# Reading a nanobody's interface with a cupin

The starting design is a 126-residue nanobody that lays its CDR3 loop along a strand of its target, a cupin from Enterobacterales. The structures and effects that follow are computed predictions, not measurements, and real binding may differ.

Target sequence: MYRDIYFFDGRSVIRNFQDEYDNLVTFGFMVKGKYRWLAETTEHFRIYSGEAYFIIEGKRTLVQSGDEIIVPKNLTFEVEVTEHLDYRCFYD

Starting nanobody: QVQLQESGGGLVQAGGSLRLSCAASGGDFDINSMAWFRQAPGKAREFAAGISSDGGYTDYEDSVKGRFTISRDNAKNTMYLQMNSLKPEDTAVYYCAADTFYYVGQQRRADLYDYWGKGTQVTVSS

In silico complex, binder last:
Amino acid sequence: MYRDIYFFDGRSVIRNFQDEYDNLVTFGFMVKGKYRWLAETTEHFRIYSGEAYFIIEGKRTLVQSGDEIIVPKNLTFEVEVTEHLDYRCFYD
Amino acid sequence: QVQLQESGGGLVQAGGSLRLSCAASGGDFDINSMAWFRQAPGKAREFAAGISSDGGYTDYEDSVKGRFTISRDNAKNTMYLQMNSLKPEDTAVYYCAADTFYYVGQQRRADLYDYWGKGTQVTVSS
């Protein structure tokens, strides 16, 4: 079920849905740039297209199409998007 | 290292207006997101207003929306907060905050800003 759409600083957009088990699923898009974020819950990123580096606790990890990366709850992390990123995010 | 200096605070009667300024200096890098936070006596520091790097996106805490206007002049590295229709509840120390990253949906989180001013007191008498 479609829930809503949010625009952030003209550089990112998300579309939120509920899956068949009432879980939130985010379809997100981020343009090239640097982002800082707090994971309020564990965030499971699945990259559909694009390229970025996730910086989690100082460790820089490249992600590309088909990759997955998990950001643990209560961590501030950074994302350096080098090619416009199309992703899905799932939450615990 | 970036330094932030607030000015424009003071004592004003309820219904009055003040304009706060926050001048940024000393950094070798761009200031991206900027925001005003405020701390009333005995309370936690809370978000008041935020502004994007180009000034095109603004956000306001509900209790100040329609009364406060945030703006910035990037040529002067200065952010402003125009405060109209002031209420005694607006009495607080107002802090300028800044960051070098773009934020996604979390401009209201104080822990995501790297640089802070020392604050300026705003007192609104009834």

Residues are numbered sequentially along each chain, not by an antibody scheme.

In CDR3, F101 rests against target K34, Y35, R36 and E78. Binder Y102 lies against target R11 and makes a backbone hydrogen bond with target K34. Further along, binder V104, Q106, R109 and L112 cover the target's Y35 to L38 stretch. Salt bridges join binder D99 and D114 to target R36, and binder R109 to target E40. From CDR2, S52 hydrogen-bonds to target D9.

Every swap is in the nanobody. Each variant is compared with the reference, the best design so far, which at first is the starting design.

## 1. S52T and Y102M

This pair of swaps is predicted to weaken binding. In the reference, binder S52 hydrogen-bonds to target D9, and binder Y102 sits against target R11. Threonine adds a methyl group beside the hydroxyl, while methionine replaces a ring with a flexible chain. The variant has no reliable placement on the target, so neither change can be singled out, and the reference stays.

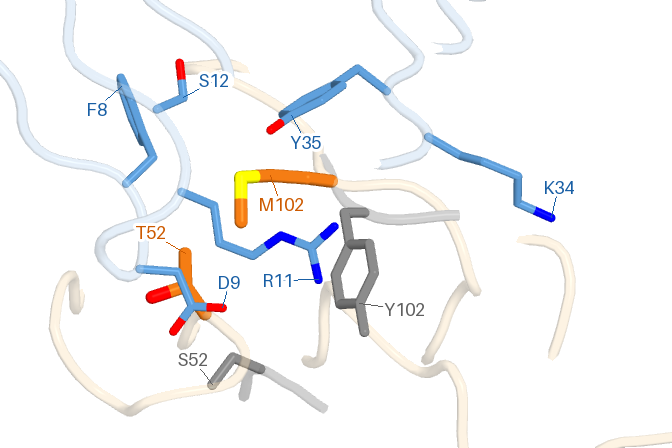
Y102M and S52T near target D9, R11 and K34, with old side chains in gray, new ones in orange and target residues in blue. The close-ups each come from a single predicted structure, whose polar contacts are dashed; a bond that most other predictions lack is treated as absent in the text.

## 2. Y57P and D111L

With these swaps, the modelled interaction gets weaker. Binder Y57 in CDR2 has no steady contact, and D111 in CDR3 only grazes target L38, so lost contacts explain little. Proline restricts the backbone and leucine removes a charge, either of which might disturb a loop. The variant's position is uncertain, and both swaps are dropped.

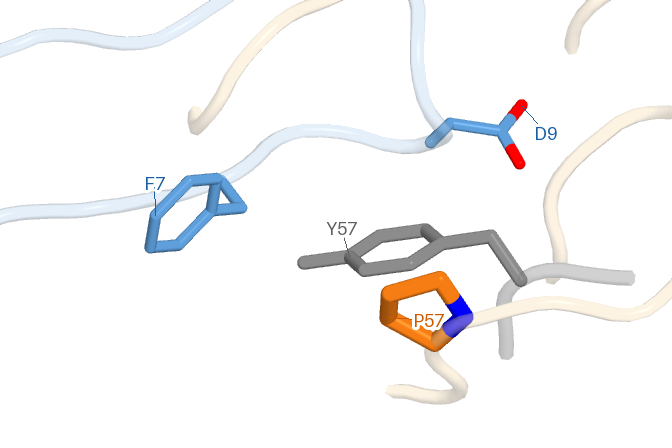
Y57P beside target F7 and D9.

## 3. D99E and V104Y

Together, D99E and V104Y are computed to be unfavorable. Glutamate keeps the charge that binder D99 offers target R36 but holds it farther out. Tyrosine is much larger than the valine lying against target Y35 and W37. Either could spoil a close fit, though no dependable pose emerges to show it. The reference is unchanged.

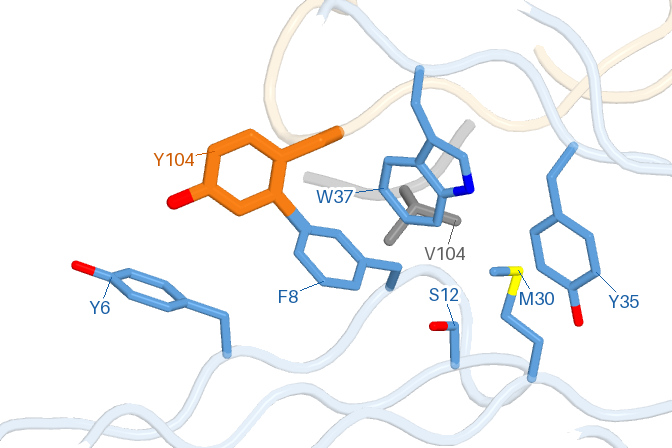
V104Y among target F8, Y35 and W37.

## 4. F101Y and Y103I

This variant is predicted to strengthen binding. Binder Y101 keeps the ring's contacts with target K34, Y35, R36 and E78, and now reaches target E80 with a hydrogen bond. Position 103 stays marginal, with isoleucine just brushing target R36.

The loop also resettles. Binder Y102 gains contact with target D9, and binder V104 forms a backbone hydrogen bond with target R36. Binder Q106 and L112 lose their packing on target W37, and Q106 its bond to the target L38 backbone. The new hydroxyl is a plausible source of the gain, but it is not tested alone. Both swaps enter the reference.

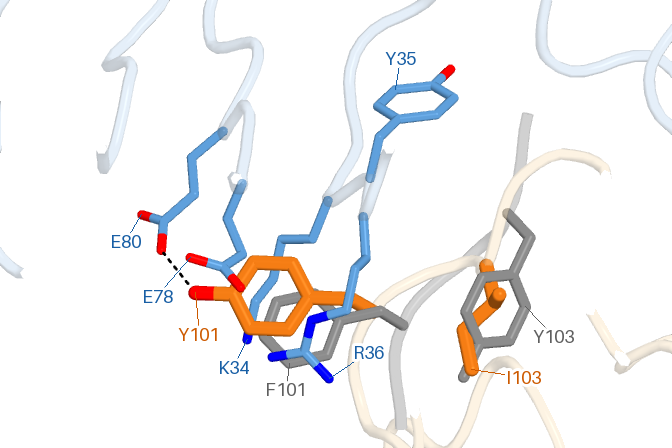
F101Y and Y103I with target K34, Y35, R36, E78 and E80.

## 5. T100Y and V104P

Here the modelled interaction is essentially unchanged. Binder T100 hardly reaches target K34, whereas tyrosine packs against it and forms a hydrogen bond. Proline at 104 keeps contact with target F8 and W37 but loses Y35 and the backbone bond to R36, consistent with its lack of an amide hydrogen. Elsewhere, binder Y102 gains a hydrogen bond to target D9, and binder Q106 slips off target L38. Gains and losses seem to cancel, and the reference stands.

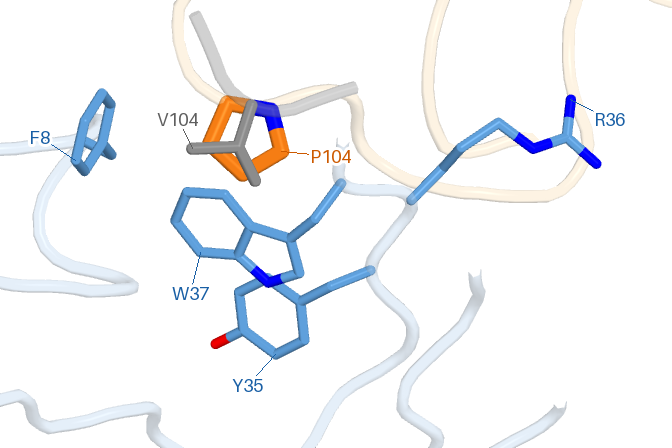
V104P next to target F8, Y35, R36 and W37.

## 6. Y101W and D114F

The combination is computed to be strongly unfavorable. Tryptophan enlarges the ring at binder 101 and removes the hydroxyl that can bond to target E80. Phenylalanine at 114 cannot make the salt bridge to target R36. With both polar links removed at once, the nanobody finds no convincing position, and the blame cannot be divided. Neither swap is kept.

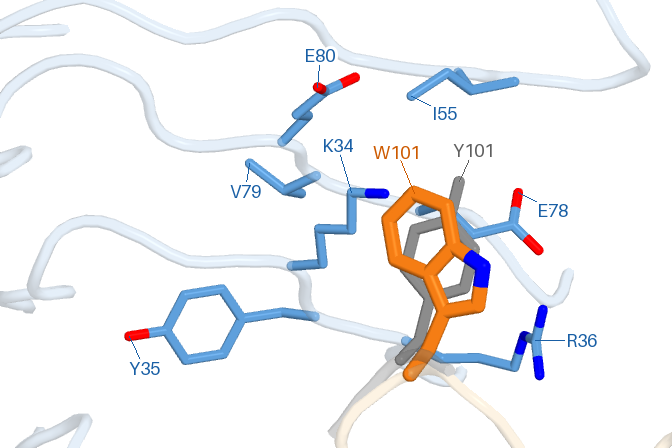
Y101W facing target K34, R36, E78 and E80.

## 7. Y102R

On its own, Y102R is predicted to weaken binding sharply. In the reference, binder Y102 contacts target F8, D9, R11 and Y35, while its backbone pairs with target K34 and R36. Arginine would bring a long, positive side chain near the target's R11 and K34. Repulsion is a reasonable inference, although the pose is too uncertain to confirm it. Tyrosine stays.

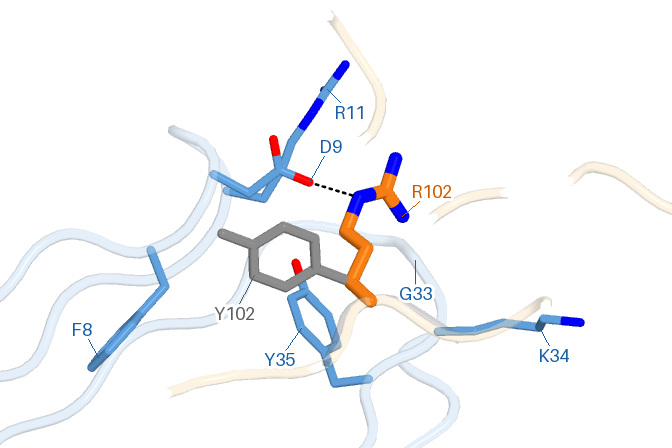
Y102R near target F8, D9, R11 and K34.

## 8. Y101I

The modelled interaction gets much weaker with Y101I. Isoleucine is hydrophobic, but it is shorter than tyrosine and branches next to the backbone. It probably cannot span the target surface from K34 and R36 to E78, and it has no hydroxyl for target E80. No trustworthy complex is predicted. This single swap, which is discarded, suggests that the site needs more than hydrophobicity.

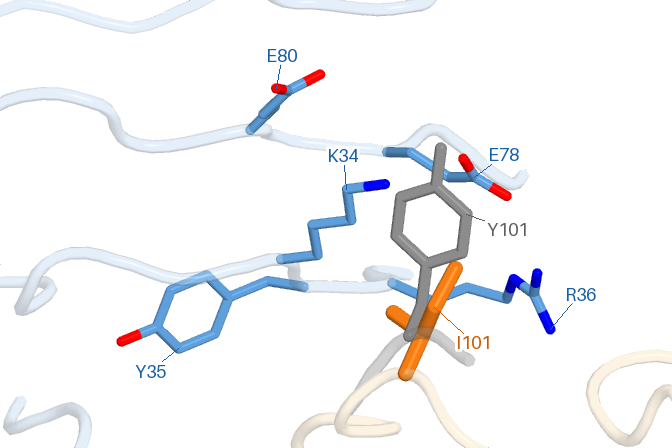
Y101I with target K34, Y35, R36, E78 and E80.

## 9. G105D

G105D is computed to be favorable. Glycine at this CDR3 position only skims target F8, whereas aspartate packs against it. Next door, binder Q106 recovers its hydrogen bond to the backbone of target L38. No salt bridge appears, so the benefit may come from added contact and a less flexible loop. D105 joins the reference.

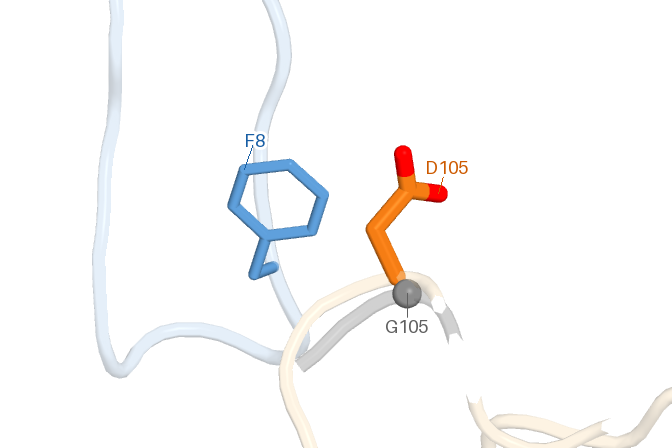
G105D beside target F8.

## 10. N32D

This CDR1 swap is predicted to strengthen binding. Binder N32 makes only glancing contact with target R11, while aspartate forms a salt bridge with it. The two side chains are nearly the same size and shape, which points to the added negative charge as the cause. D32 is carried forward.

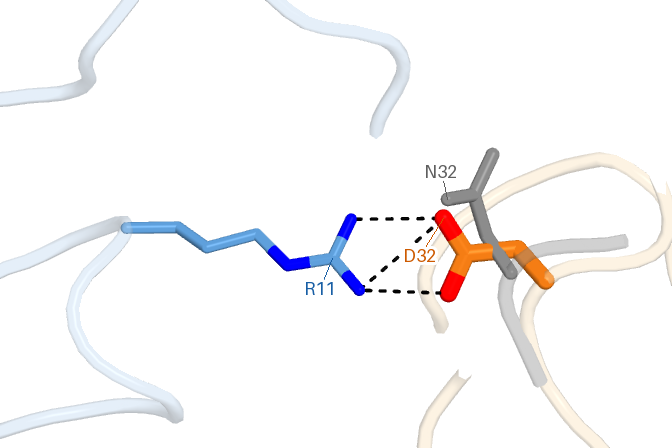
N32D and target R11.

## 11. Y102W and D105S

With this pair, the modelled interaction becomes far weaker. Yet binder W102 touches the same target residues as tyrosine, F8, D9, R11 and Y35, and keeps the backbone bonds to target K34 and R36. Binder S105 still rests on target F8. The contacts do not explain the loss, a reminder that the same partners need not mean an equally good fit. The reference is retained.

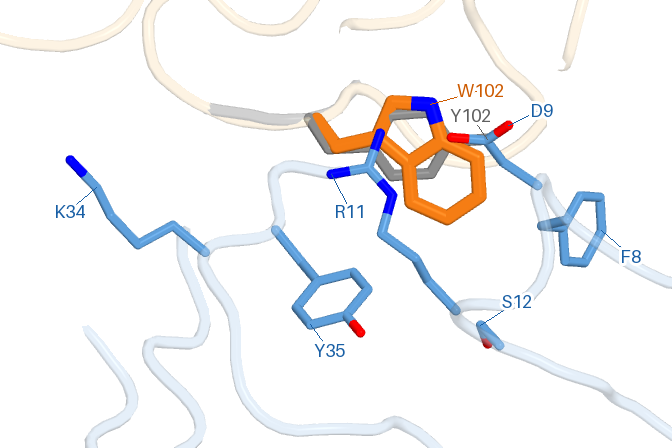
Y102W among target F8, D9, R11 and Y35.

## 12. Y101D and Y102T

These neighboring swaps are computed to be highly unfavorable. They remove both rings from the part of CDR3 that lies along target K34 to R36. Aspartate at binder 101 also brings negative charge toward target E78 and E80, and threonine at 102 branches beside a backbone that pairs with the target. These are only possible causes, since the variant cannot be placed with confidence. Both are set aside.

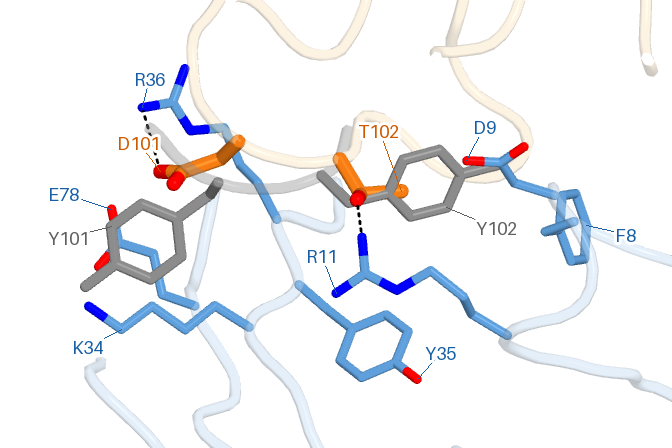
Y101D and Y102T near target R11, K34, R36 and E78.

## 13. Y101S and D114N

A large drop in binding strength is predicted for this variant. Binder S101 still touches target K34 and Y35 and hydrogen-bonds to E78, but it loses the ring's packing on R36, E78 and E80 and the bond to E80. Binder N114 scarcely meets target R36, where aspartate made a salt bridge.

Binder I103 and L112 gain packing on target R36, while binder Q106 loses its bond to target L38. A hydroxyl without the ring seems a poor substitute at 101, though the second swap may contribute. The reference holds.

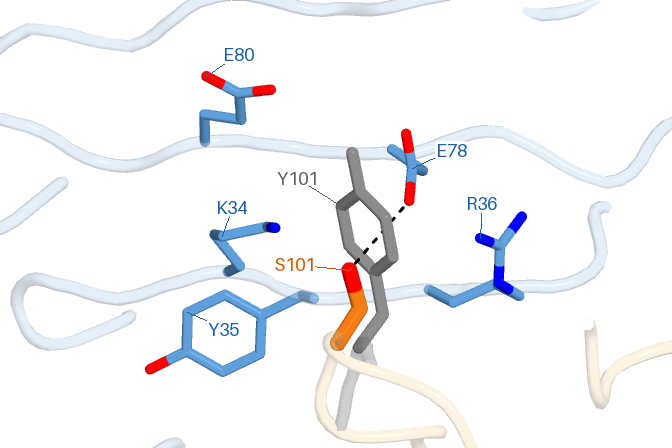
Y101S with target K34, Y35, E78 and E80.

## 14. I103Y and D105I

Combining these swaps makes the modelled interaction much weaker. Binder 103, which only brushes target R36, returns to its original tyrosine. At 105, a branched hydrophobic group replaces the aspartate against target F8. Isoleucine might seem a natural partner for phenylalanine, but it could also constrain the loop differently. The predicted pose is unreliable, leaving the cause open, and neither swap is adopted.

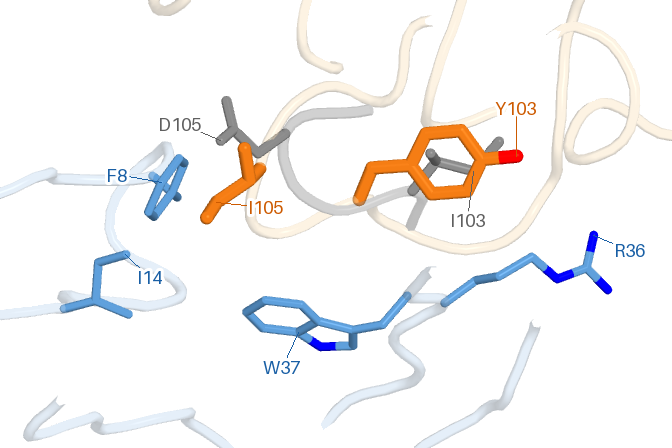
I103Y and D105I near target F8, R36 and W37.

## 15. Y102N and D114S

This pair is computed to be favorable. Binder N102 gives up contact with target F8 and D9 but keeps R11, Y35 and the backbone bonds to K34 and R36. Binder S114 holds target R36 with a hydrogen bond in place of the salt bridge.

Other binder residues take up new contacts: Y57 with target F8, V104 with target D9, and I103 with target R36. Binder S52 loses its hydrogen bond to target D9, and binder Y101 its packing on target E80, but binder D54 no longer sits near the like charge of D9. The smaller side chains may let the loops settle more comfortably, although neither swap is isolated. Both enter the reference.

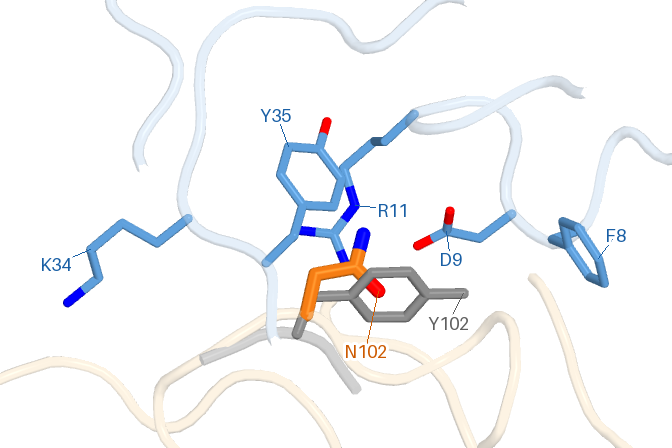
Y102N with target F8, D9, R11, K34 and Y35.

## 16. D32T and Y101L

These swaps are predicted to weaken binding greatly. Threonine lacks the charge that pairs binder D32 with target R11. Leucine at binder 101 offers neither a flat ring for target K34 to R36 nor a hydroxyl for target E80. The complex is left poorly defined, in keeping with earlier results at both positions. The reference remains.

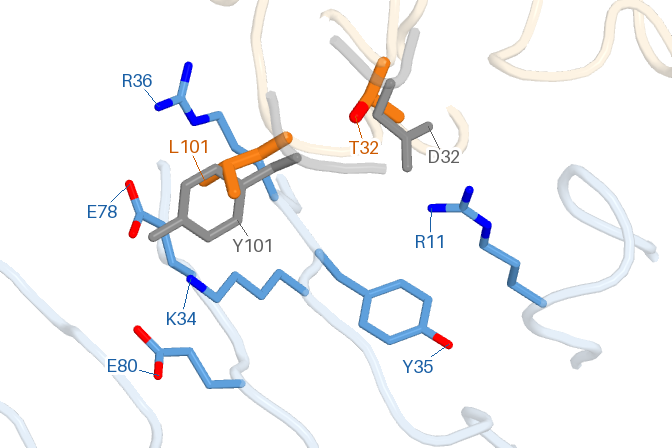
D32T and Y101L with target R11, K34, R36 and E80.

## What this target wants from a binder

The best design is variant 15, which carries N32D, F101Y, Y102N, Y103I, G105D and D114S. Its interface is confidently modelled, and its predicted binding is far stronger than that of the starting design.

Final nanobody: QVQLQESGGGLVQAGGSLRLSCAASGGDFDIDSMAWFRQAPGKAREFAAGISSDGGYTDYEDSVKGRFTISRDNAKNTMYLQMNSLKPEDTAVYYCAADTYNIVDQQRRADLYSYWGKGTQVTVSS

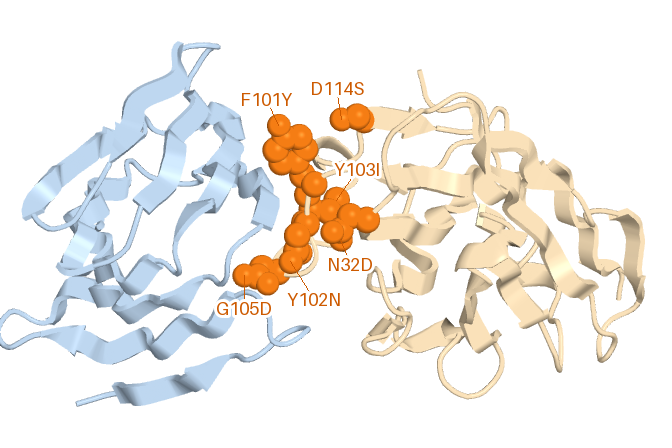
The final complex, with the target in pale blue, the binder in pale orange and side chains that differ from the start as orange spheres.

The predictions favor a CDR3 that pairs its backbone with target K34 and R36, anchored by tyrosine at binder 101. That ring covers target K34 to R36 and E78, with its hydroxyl reaching E80. At binder 102, a ring is dispensable: asparagine keeps the backbone pairing, at least alongside S114.

Around this core, the predictions favor aspartate at binder 32 for target R11, and at binder 105, which finally contacts target F8 and W37 and hydrogen-bonds to S12. Target R36 is held by a salt bridge from binder D99, a hydrogen bond from S114 and packing from I103 and L112. Binder Q106 and R109 meet target W37, L38 and E40, though neither position is varied.

The clearest things to avoid are arginine at binder 102 and isoleucine at 101. Every other variant that replaces Y101 also fares much worse in the predictions, although each carries a second swap.